The target is a DeoR family transcriptional regulator from Prevotella, or possibly one domain of it. Its site spans two helices, the loop between them and a nearby stretch of strand and turn, and the binder is a nanobody.

Target sequence: MGNFNERQAQIIKLFADEPTAMVTIKDLEVKFGVSPTTAKSDIIGLLGENIVSEISLNKVKRAYIKGDGLDELLSKA

Starting nanobody: QVQLVESGGGLVQAGGSLRLSCAASGFTSRLDKVAWFRRAPGKEREFVAYIMWLDGDTEYTDSVKGRFTISRDHAKNTVSLQMNSLRPEDTAVYYCAKNDWSEYRVRQYWGQGTRVTVSA

Backbone model:
């Protein structure tokens, strides 16, 4: 069912256009001009749909890459 | 056109040092960053370090903290990775990558890679 806000739609397009991209919460904060909490909330919604996947850069920092569900989402469009 | 060229790889004994360099241009956004990734034989590519071009913010994978230092030189449009206290497990092909955020997309550029071999 993914009902995505405008920022989430842009993240989906980002990974559709660049499947090897790696983005951080800071990237999203700066790109969208939002708080870390808002950026994390947007990502949590996409994680729940497997559109993005989380990787560890180190013990404390995470980044986000294309998830396995993205190709399935795009094929229904 | 954005071109990324890595240099500085080679053969070194454990405990030694190497300095990798990545030449790039076109840095205009505060989202622009350069990252180093590496791929060891038979393994998947892994993140090593990144630096944000404008503000200088950095991040490192845990296994290289304290041994590797990433830096940028605005005058030369280069990013360097100083690798000290090298270990055999650091053996890999090292790639630099540039993320260039535009209004409508991110574009990612990769170099050809430079080989680093650390002998026991």
């Amino acid at each position: 069912m993914g009902n995505f806000n405008e920022r989430q739609a842009q993240i989906i397009k980002l990974f559709a256009d660049e499947p090897t991209a790696m983005v951080t919460i800071k990237d999203l904060e700066v790109k969208f001009g939002v708080s870390p909490t808002t950026a994390k909330s947007d990502i949590i919604g996409l994680l729940g749909e497997n559109i993005v996947s989380e990787i560890s850069l180190n013990k404390v920092k995470r980044a986000y890459i294309k998830g396995d569900g993205l190709d399935e989402l795009l094929s229904k469009a | 056109q954005v071109q990324l060229v890595e240099s500085g790889g080679g053969l070194v004994q454990a405990g030694g040092s190497l300095r990798l360099s990545c030449a790039a241009s076109g840095f205009t956004s505060r989202l622009d960053k350069v990252a180093w990734f590496r791929r060891a034989p038979g393994k998947e590519r892994e993140f090593v370090a990144y630096i944000m071009w404008l503000d200088g913010d950095t991040e490192y994978t845990d296994s290289v903290k304290g041994r590797f230092t990433i830096s940028r030189d605005h005058a030369k449009n280069t990013v360097s990775l100083q690798m000290n206290s090298l270990r055999p497990e650091d053996t890999a092909v090292y790639y630099c990558a540039k993320n260039d955020w535009s209004e409508y997309r991110v574009r990612q550029y990769w170099g050809q890679g430079t080989r680093v071999t650390v002998s026991a």

Residues are numbered sequentially along each chain, without an antibody numbering scheme. Every structure and outcome here is a computer prediction, and none has been confirmed by experiment.

## Round 1: position 50

What happens with Y to T at position 50, where the binder's CDR2 tyrosine rests against target L57? Computed binding goes down sharply. The binder can no longer be placed reliably, so we can only infer that threonine is too short to cover the leucine as the ring does.

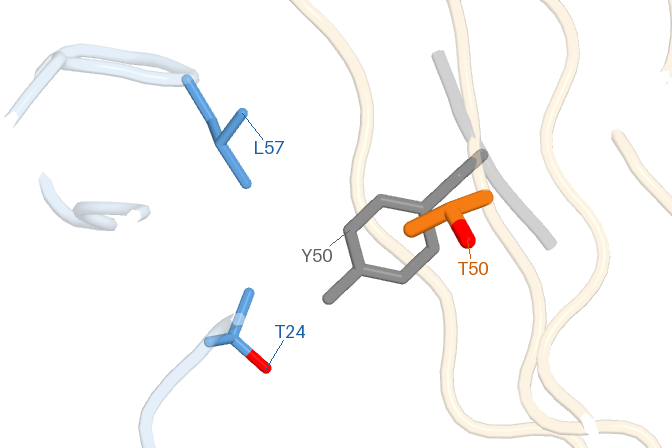
Y to T at position 50, with the old side chain in gray, the new one in orange, and target T24 and L57 in blue. Here and below, any dashes link polar atoms that lie close in one sampled model; the text counts only contacts that most of the models share.

## Round 2: position 104

Binder Y104, in CDR3, has no consistent partner on the target. Does a larger ring, Y to W at position 104, matter? It scores level with the starting design, which we keep. The tryptophan reaches target Q10, but that contact apparently adds little.

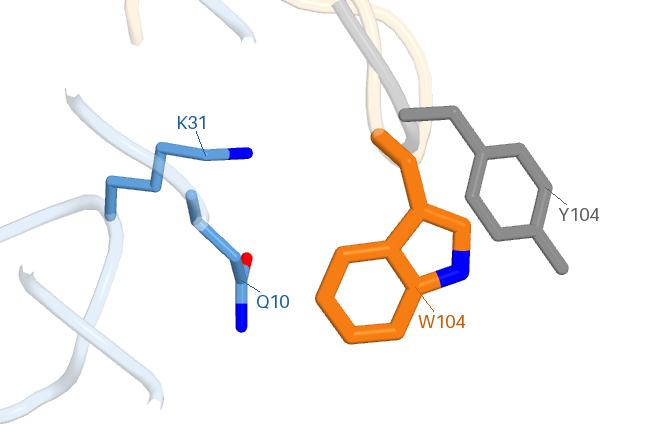
Y to W at position 104, with target Q10 and K31.

## Round 3: position 33

In CDR1, binder K33 forms a salt bridge with target D27. What would you expect from K to E at position 33? The variant scores far below the starting design. No dependable bound arrangement emerges, probably because an attraction has become a repulsion between two acids.

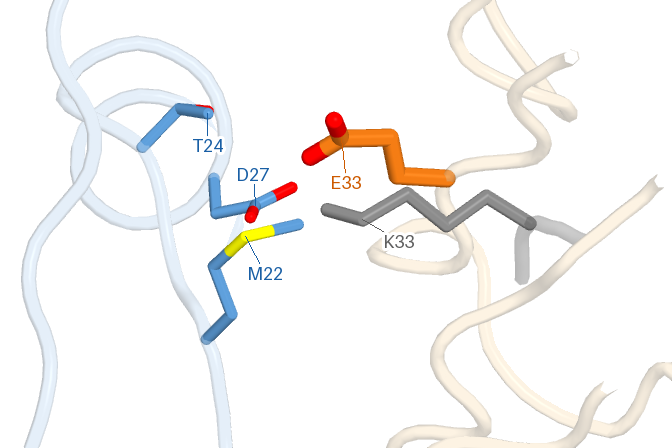
K to E at position 33, with target M22, T24 and D27.

## Round 4: position 106

Can one extra carbon register, as in V to I at position 106, a CDR3 residue lying against target L14 and E18? Computed binding goes up, and this becomes the running best. Isoleucine keeps both contacts and adds target A21, suggesting that it fills a small nonpolar space more completely.

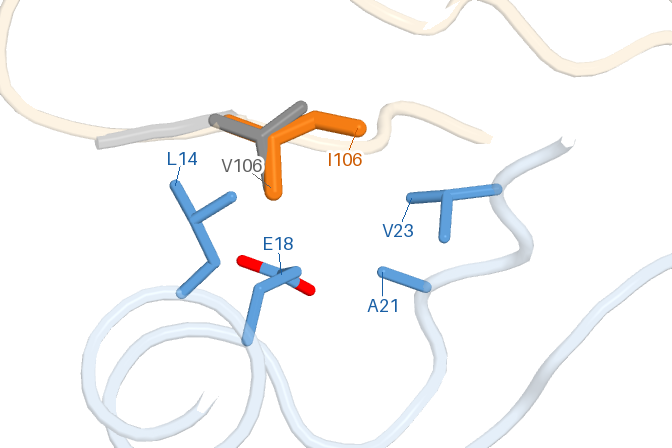
V to I at position 106, with target L14, E18, A21 and V23.

## Round 5: position 104

Binder Y104 now grazes target K13, L14 and K31. With two lysines nearby, how does Y to D at position 104 fare? It is inferior to the running best by the score. Aspartate finds no lasting partner, binder R30 loses target V30, and binder L31 loses target D27. A short, charged side chain here may unsettle the neighboring loops.

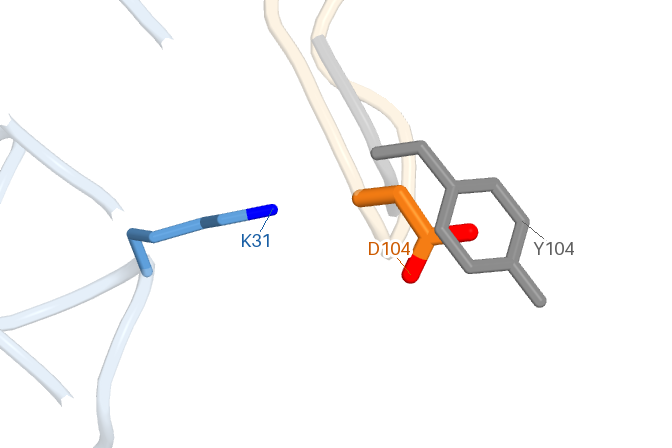
Y to D at position 104, with target K31.

## Round 6: position 105

What about R to Y at position 105, where the CDR3 arginine only brushes target L14 and D17? This replacement scores below the running best. Tyrosine makes no consistent contact, and the lost positive charge may have suited the acidic target residues D17 and E18.

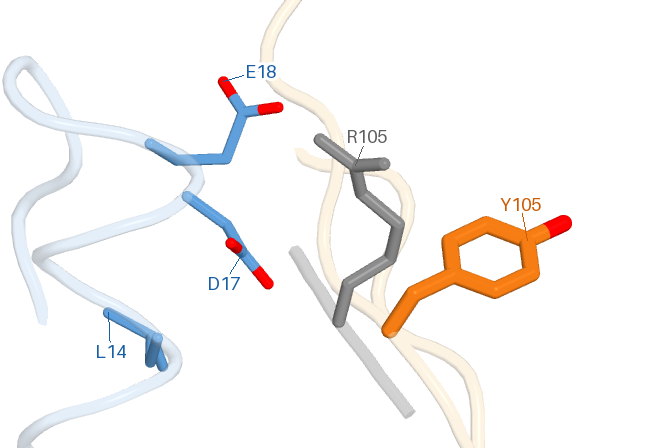
R to Y at position 105, with target L14, D17 and E18.

## Round 7: position 52

Binder M52, in CDR2, just reaches target D27. What does M to Y at position 52 do? The variant is superior by the score and takes over as the running best.

Tyrosine hydrogen-bonds to target T24 and D27 and leans on K26. Elsewhere, binder D55 gains a salt bridge to target K26 and binder R107 bonds to the backbone of target D17, while binder Q108 loses its bond to target T20. A rigid ring tipped with a hydroxyl seems well suited to this polar patch.

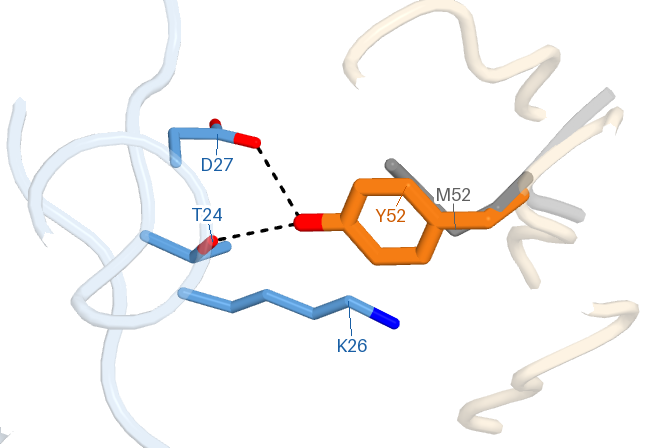
M to Y at position 52, with target T24, K26 and D27.

## Round 8: positions 52 and 108

Binder Y52 engages target T24, K26 and D27, while Q108 in CDR3 now hydrogen-bonds to the backbone of target M22. What follows from Y to N at position 52 together with Q to R at position 108? Computed binding goes down, and neither is kept.

Asparagine holds no stable contact, whereas arginine meets target E18 and T20 and bonds to E18 through its own backbone. A salt bridge from binder D57 to target K26 disappears, as does the bond from binder R107 to target D17. Losing the ring is a plausible cause, but this pair cannot separate the two effects.

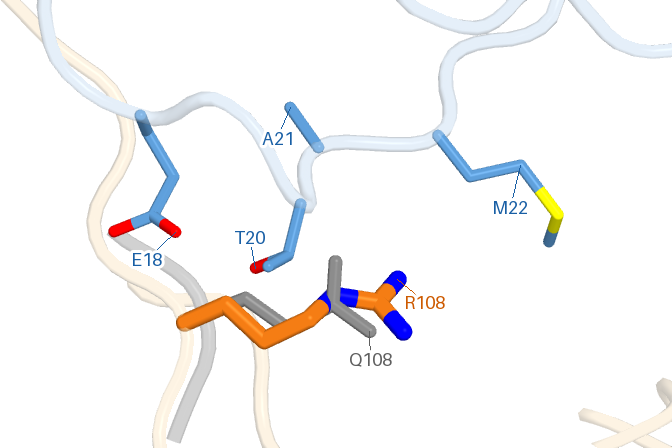
Q to R at position 108, with target E18, T20, A21 and M22.

## Round 9: position 99

Does N to H at position 99 make a difference, given that this CDR3 asparagine only skims target M22? Computed binding holds about steady, so the running best stays. Histidine hydrogen-bonds to the M22 backbone and binder Q108 gains a backbone bond to target E18, but binder R107 releases target D17. These changes may offset one another.

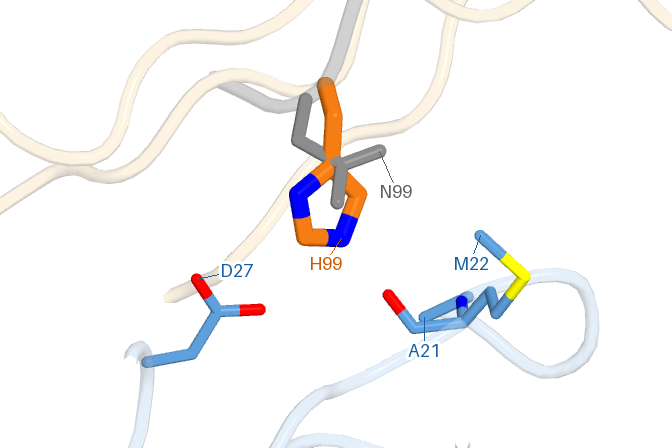
N to H at position 99, with target A21, M22 and D27.

## Round 10: position 30

Binder R30, in CDR1, sits against target V30. How does a charge reversal, R to D at position 30, turn out? It roughly ties the running best and is not carried forward. Aspartate loses V30, and other contacts shift toward target T20 and M22 and away from D17 and A21. The arginine's contact appears dispensable.

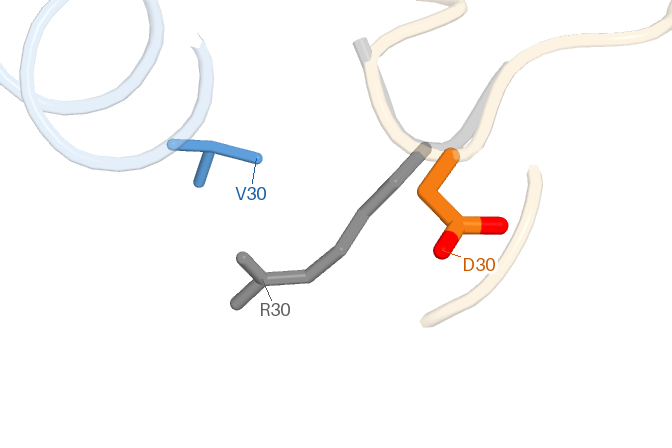
R to D at position 30, with target V30.

## Round 11: position 104

What of Y to L at position 104, where the binder's ring lightly touches target K13, L14, D17 and K31? The score hardly moves, and tyrosine stays. Leucine grazes L14 and K31, while binder W101 loses target V23. Since tryptophan and leucine are tolerated and aspartate is not, this position seems to prefer uncharged bulk of no particular shape.

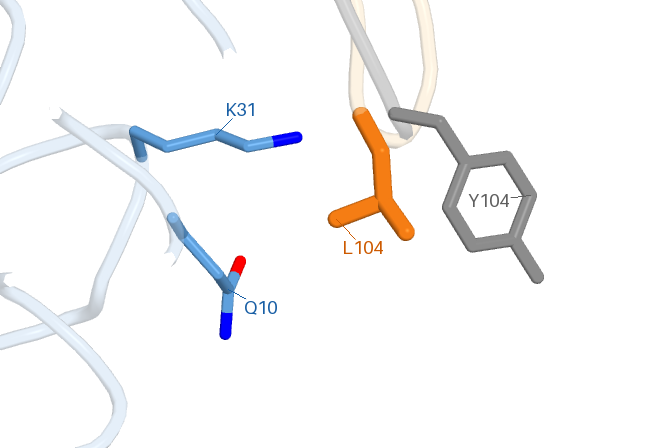
Y to L at position 104, with target Q10 and K31.

## Round 12: position 108

Binder Q108 bonds to the backbone of target M22. Does a positive charge, Q to K at position 108, change things? Computed binding is essentially unchanged, and the running best stands. Lysine lies along target E18, bonds to it through its own backbone, and also bonds to the backbone of target T20. Binder R107 loses its bond to target D17, perhaps cancelling any gain.

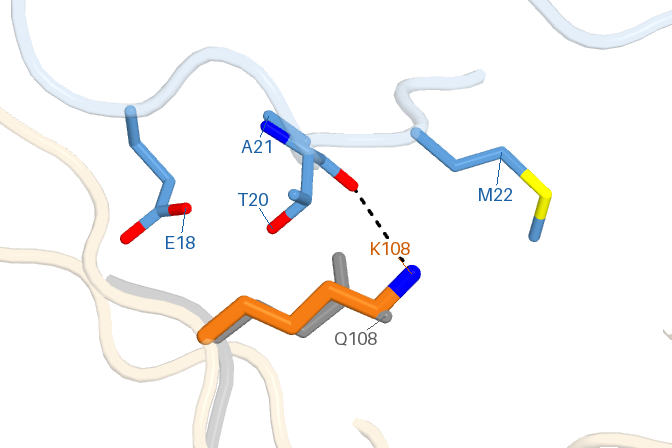
Q to K at position 108, with target E18, T20, A21 and M22.

## Round 13: position 52

How does Y to I at position 52 play out, where the binder's tyrosine bonds to target T24 and D27 and lies against K26? It scores below the running best. Isoleucine finds no regular partner, and binder D55 and D57 both lose their salt bridges to K26. Farther off, a bond to target D17 is traded for one to T20. Tyrosine probably both supplies hydrogen bonds and helps position CDR2.

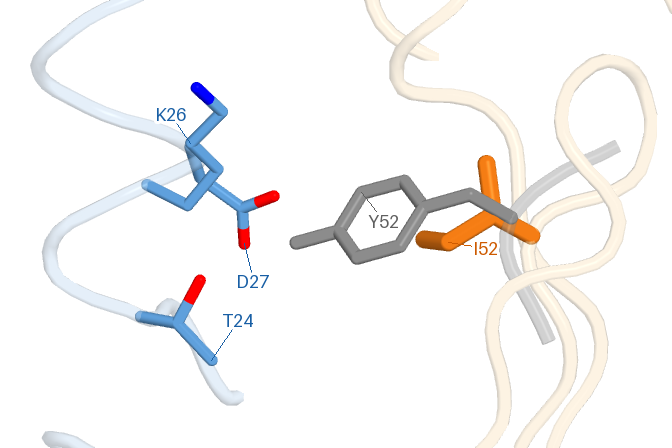
Y to I at position 52, with target T24, K26 and D27.

## Round 14: positions 107 and 108

In CDR3, R107 forms a salt bridge with target E18 and bonds to the backbone of target D17, while Q108 bonds to that of target M22. What do you predict for R to N at position 107 with Q to V at position 108? Computed binding goes up, and both replacements enter the running best.

Asparagine scarcely reaches E18, but valine nestles against target E18 and A21 and bonds to E18 through its backbone. Binder F47 gains contact with target M22, and binder W110 bonds to target T20. Closer packing may outweigh the lost polar contacts, though neither replacement can be credited alone.

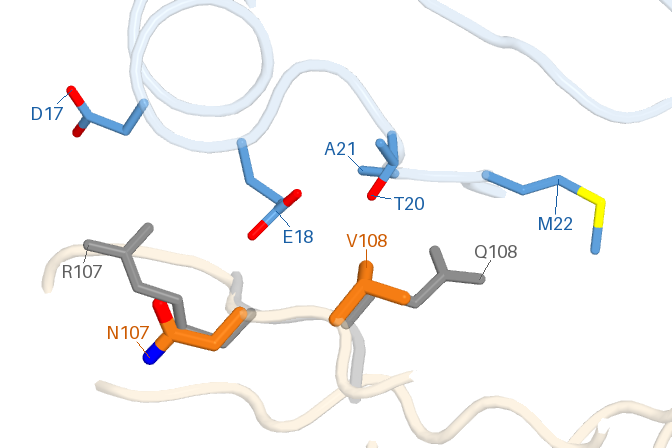
R to N at position 107 and Q to V at position 108, with target D17, E18, T20, A21 and M22.

## Round 15: position 99

Binder N99 now hydrogen-bonds to the backbone of target M22. What does N to H at position 99 do in this setting? It scores above the running best and is carried forward.

Histidine keeps the bond and also presses against M22. Binder K33 gains a bond to the same backbone, while binder R30 loses target V30. This replacement is neutral in round 9, so the changes at 107 and 108 may seat the loop where the ring can contribute.

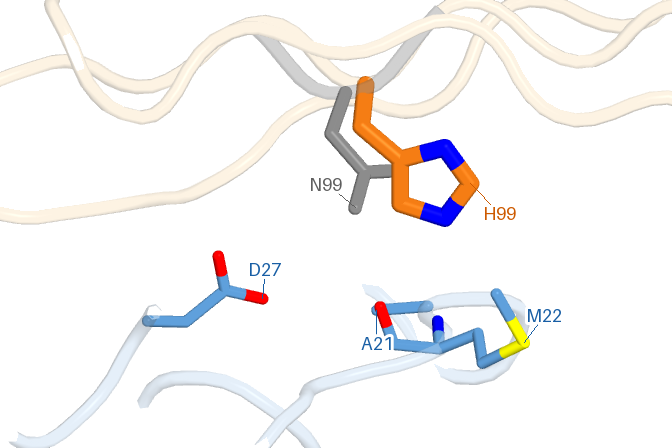
N to H at position 99, with target A21, M22 and D27.

## Round 16: position 102

Binder S102, in CDR3, makes glancing contact with target K31. Does the added length of S to Q at position 102 count? The two designs score about alike, and serine stays. Glutamine also only brushes K31, so its extra atoms probably face solvent.

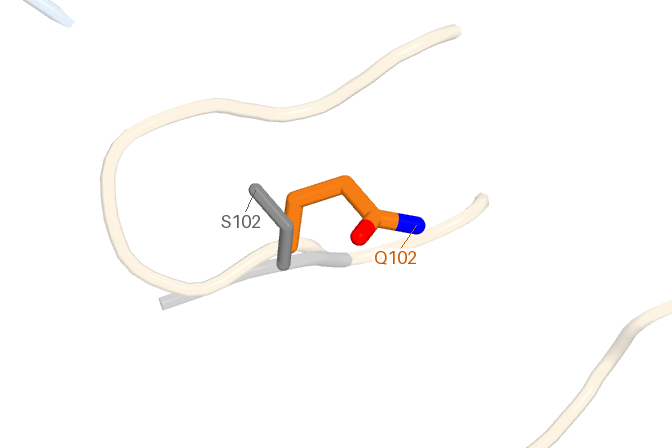
S to Q at position 102, with no target residue close enough to be drawn.

## Round 17: position 108

What comes of V to G at position 108, where the binder's valine contacts target E18 and A21 and bonds to E18 through its backbone? The variant is far inferior by the score. The backbone bond survives, but the packing vanishes. Binder H99 loses target M22 and binder W101 loses target D27, although contacts appear at target T24 and N58. Glycine likely leaves a gap and loosens CDR3.

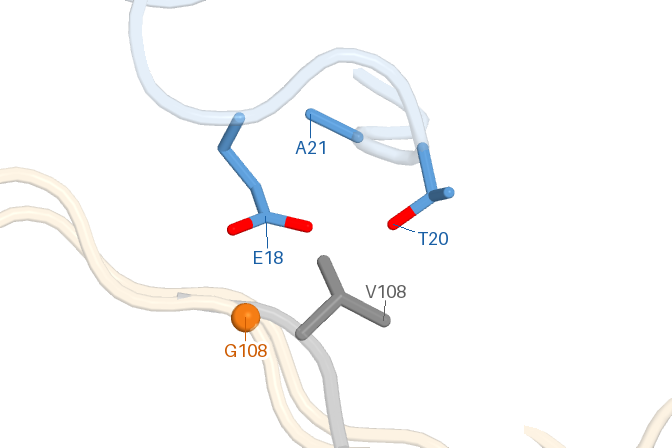
V to G at position 108, with target E18, T20 and A21.

## Round 18: position 33

Binder K33 both pairs with target D27 and bonds to the backbone of target M22. Where does K to H at position 33 land? It scores below the running best, so lysine remains. Histidine only grazes the two partners. Together with the glutamate result, this suggests a need for reach and positive charge, since histidine is shorter and mostly neutral.

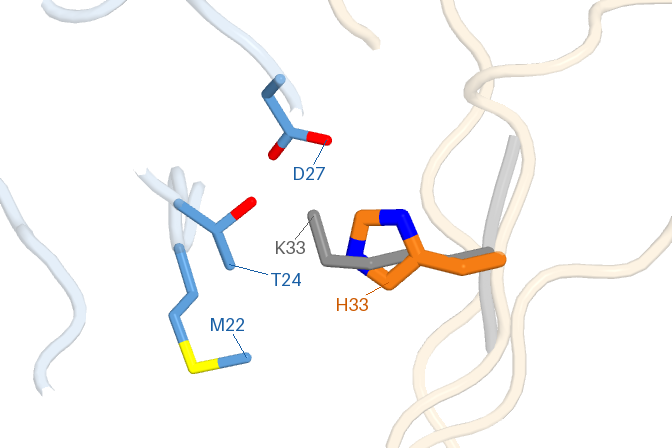
K to H at position 33, with target M22, T24 and D27.

## What the predictions favor

The best design overall comes from round 15 and scores far above the start, with a confidently predicted interface. It carries M to Y at position 52, N to H at position 99, V to I at position 106, R to N at position 107 and Q to V at position 108.

Final nanobody: QVQLVESGGGLVQAGGSLRLSCAASGFTSRLDKVAWFRRAPGKEREFVAYIYWLDGDTEYTDSVKGRFTISRDHAKNTVSLQMNSLRPEDTAVYYCAKHDWSEYRINVYWGQGTRVTVSA

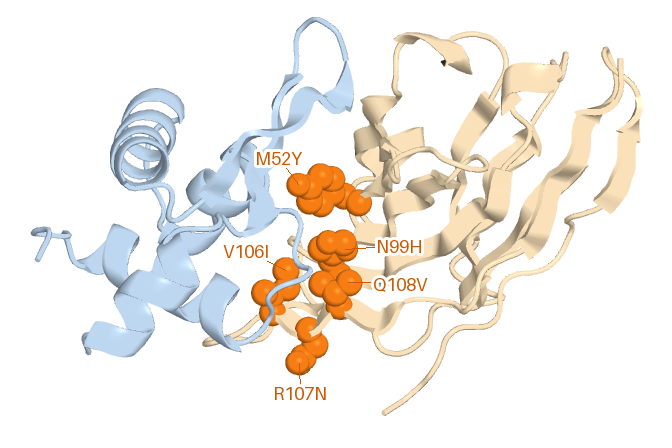
The whole final complex, with the target in pale blue, the binder in pale orange and the side chains that differ from the start as orange spheres.

So what does this target want? Around target T24, K26 and D27, the predictions favor a long, positive side chain at binder position 33 and a tyrosine at 52, with binder D55 and D57 pairing with K26. Against target L57, they favor the ring of binder Y50. Along target L14 to M22, they favor branched nonpolar residues, I106 and V108 (the latter introduced with N107), and H99 once that pair is present.

Binder positions 30 and 102 tolerate the replacements tried, and 104 accepts several bulky, uncharged residues. For predicted binding, avoid above all threonine at 50, glutamate at 33 and glycine at 108, and to a lesser degree histidine at 33, isoleucine at 52, aspartate at 104 and tyrosine at 105.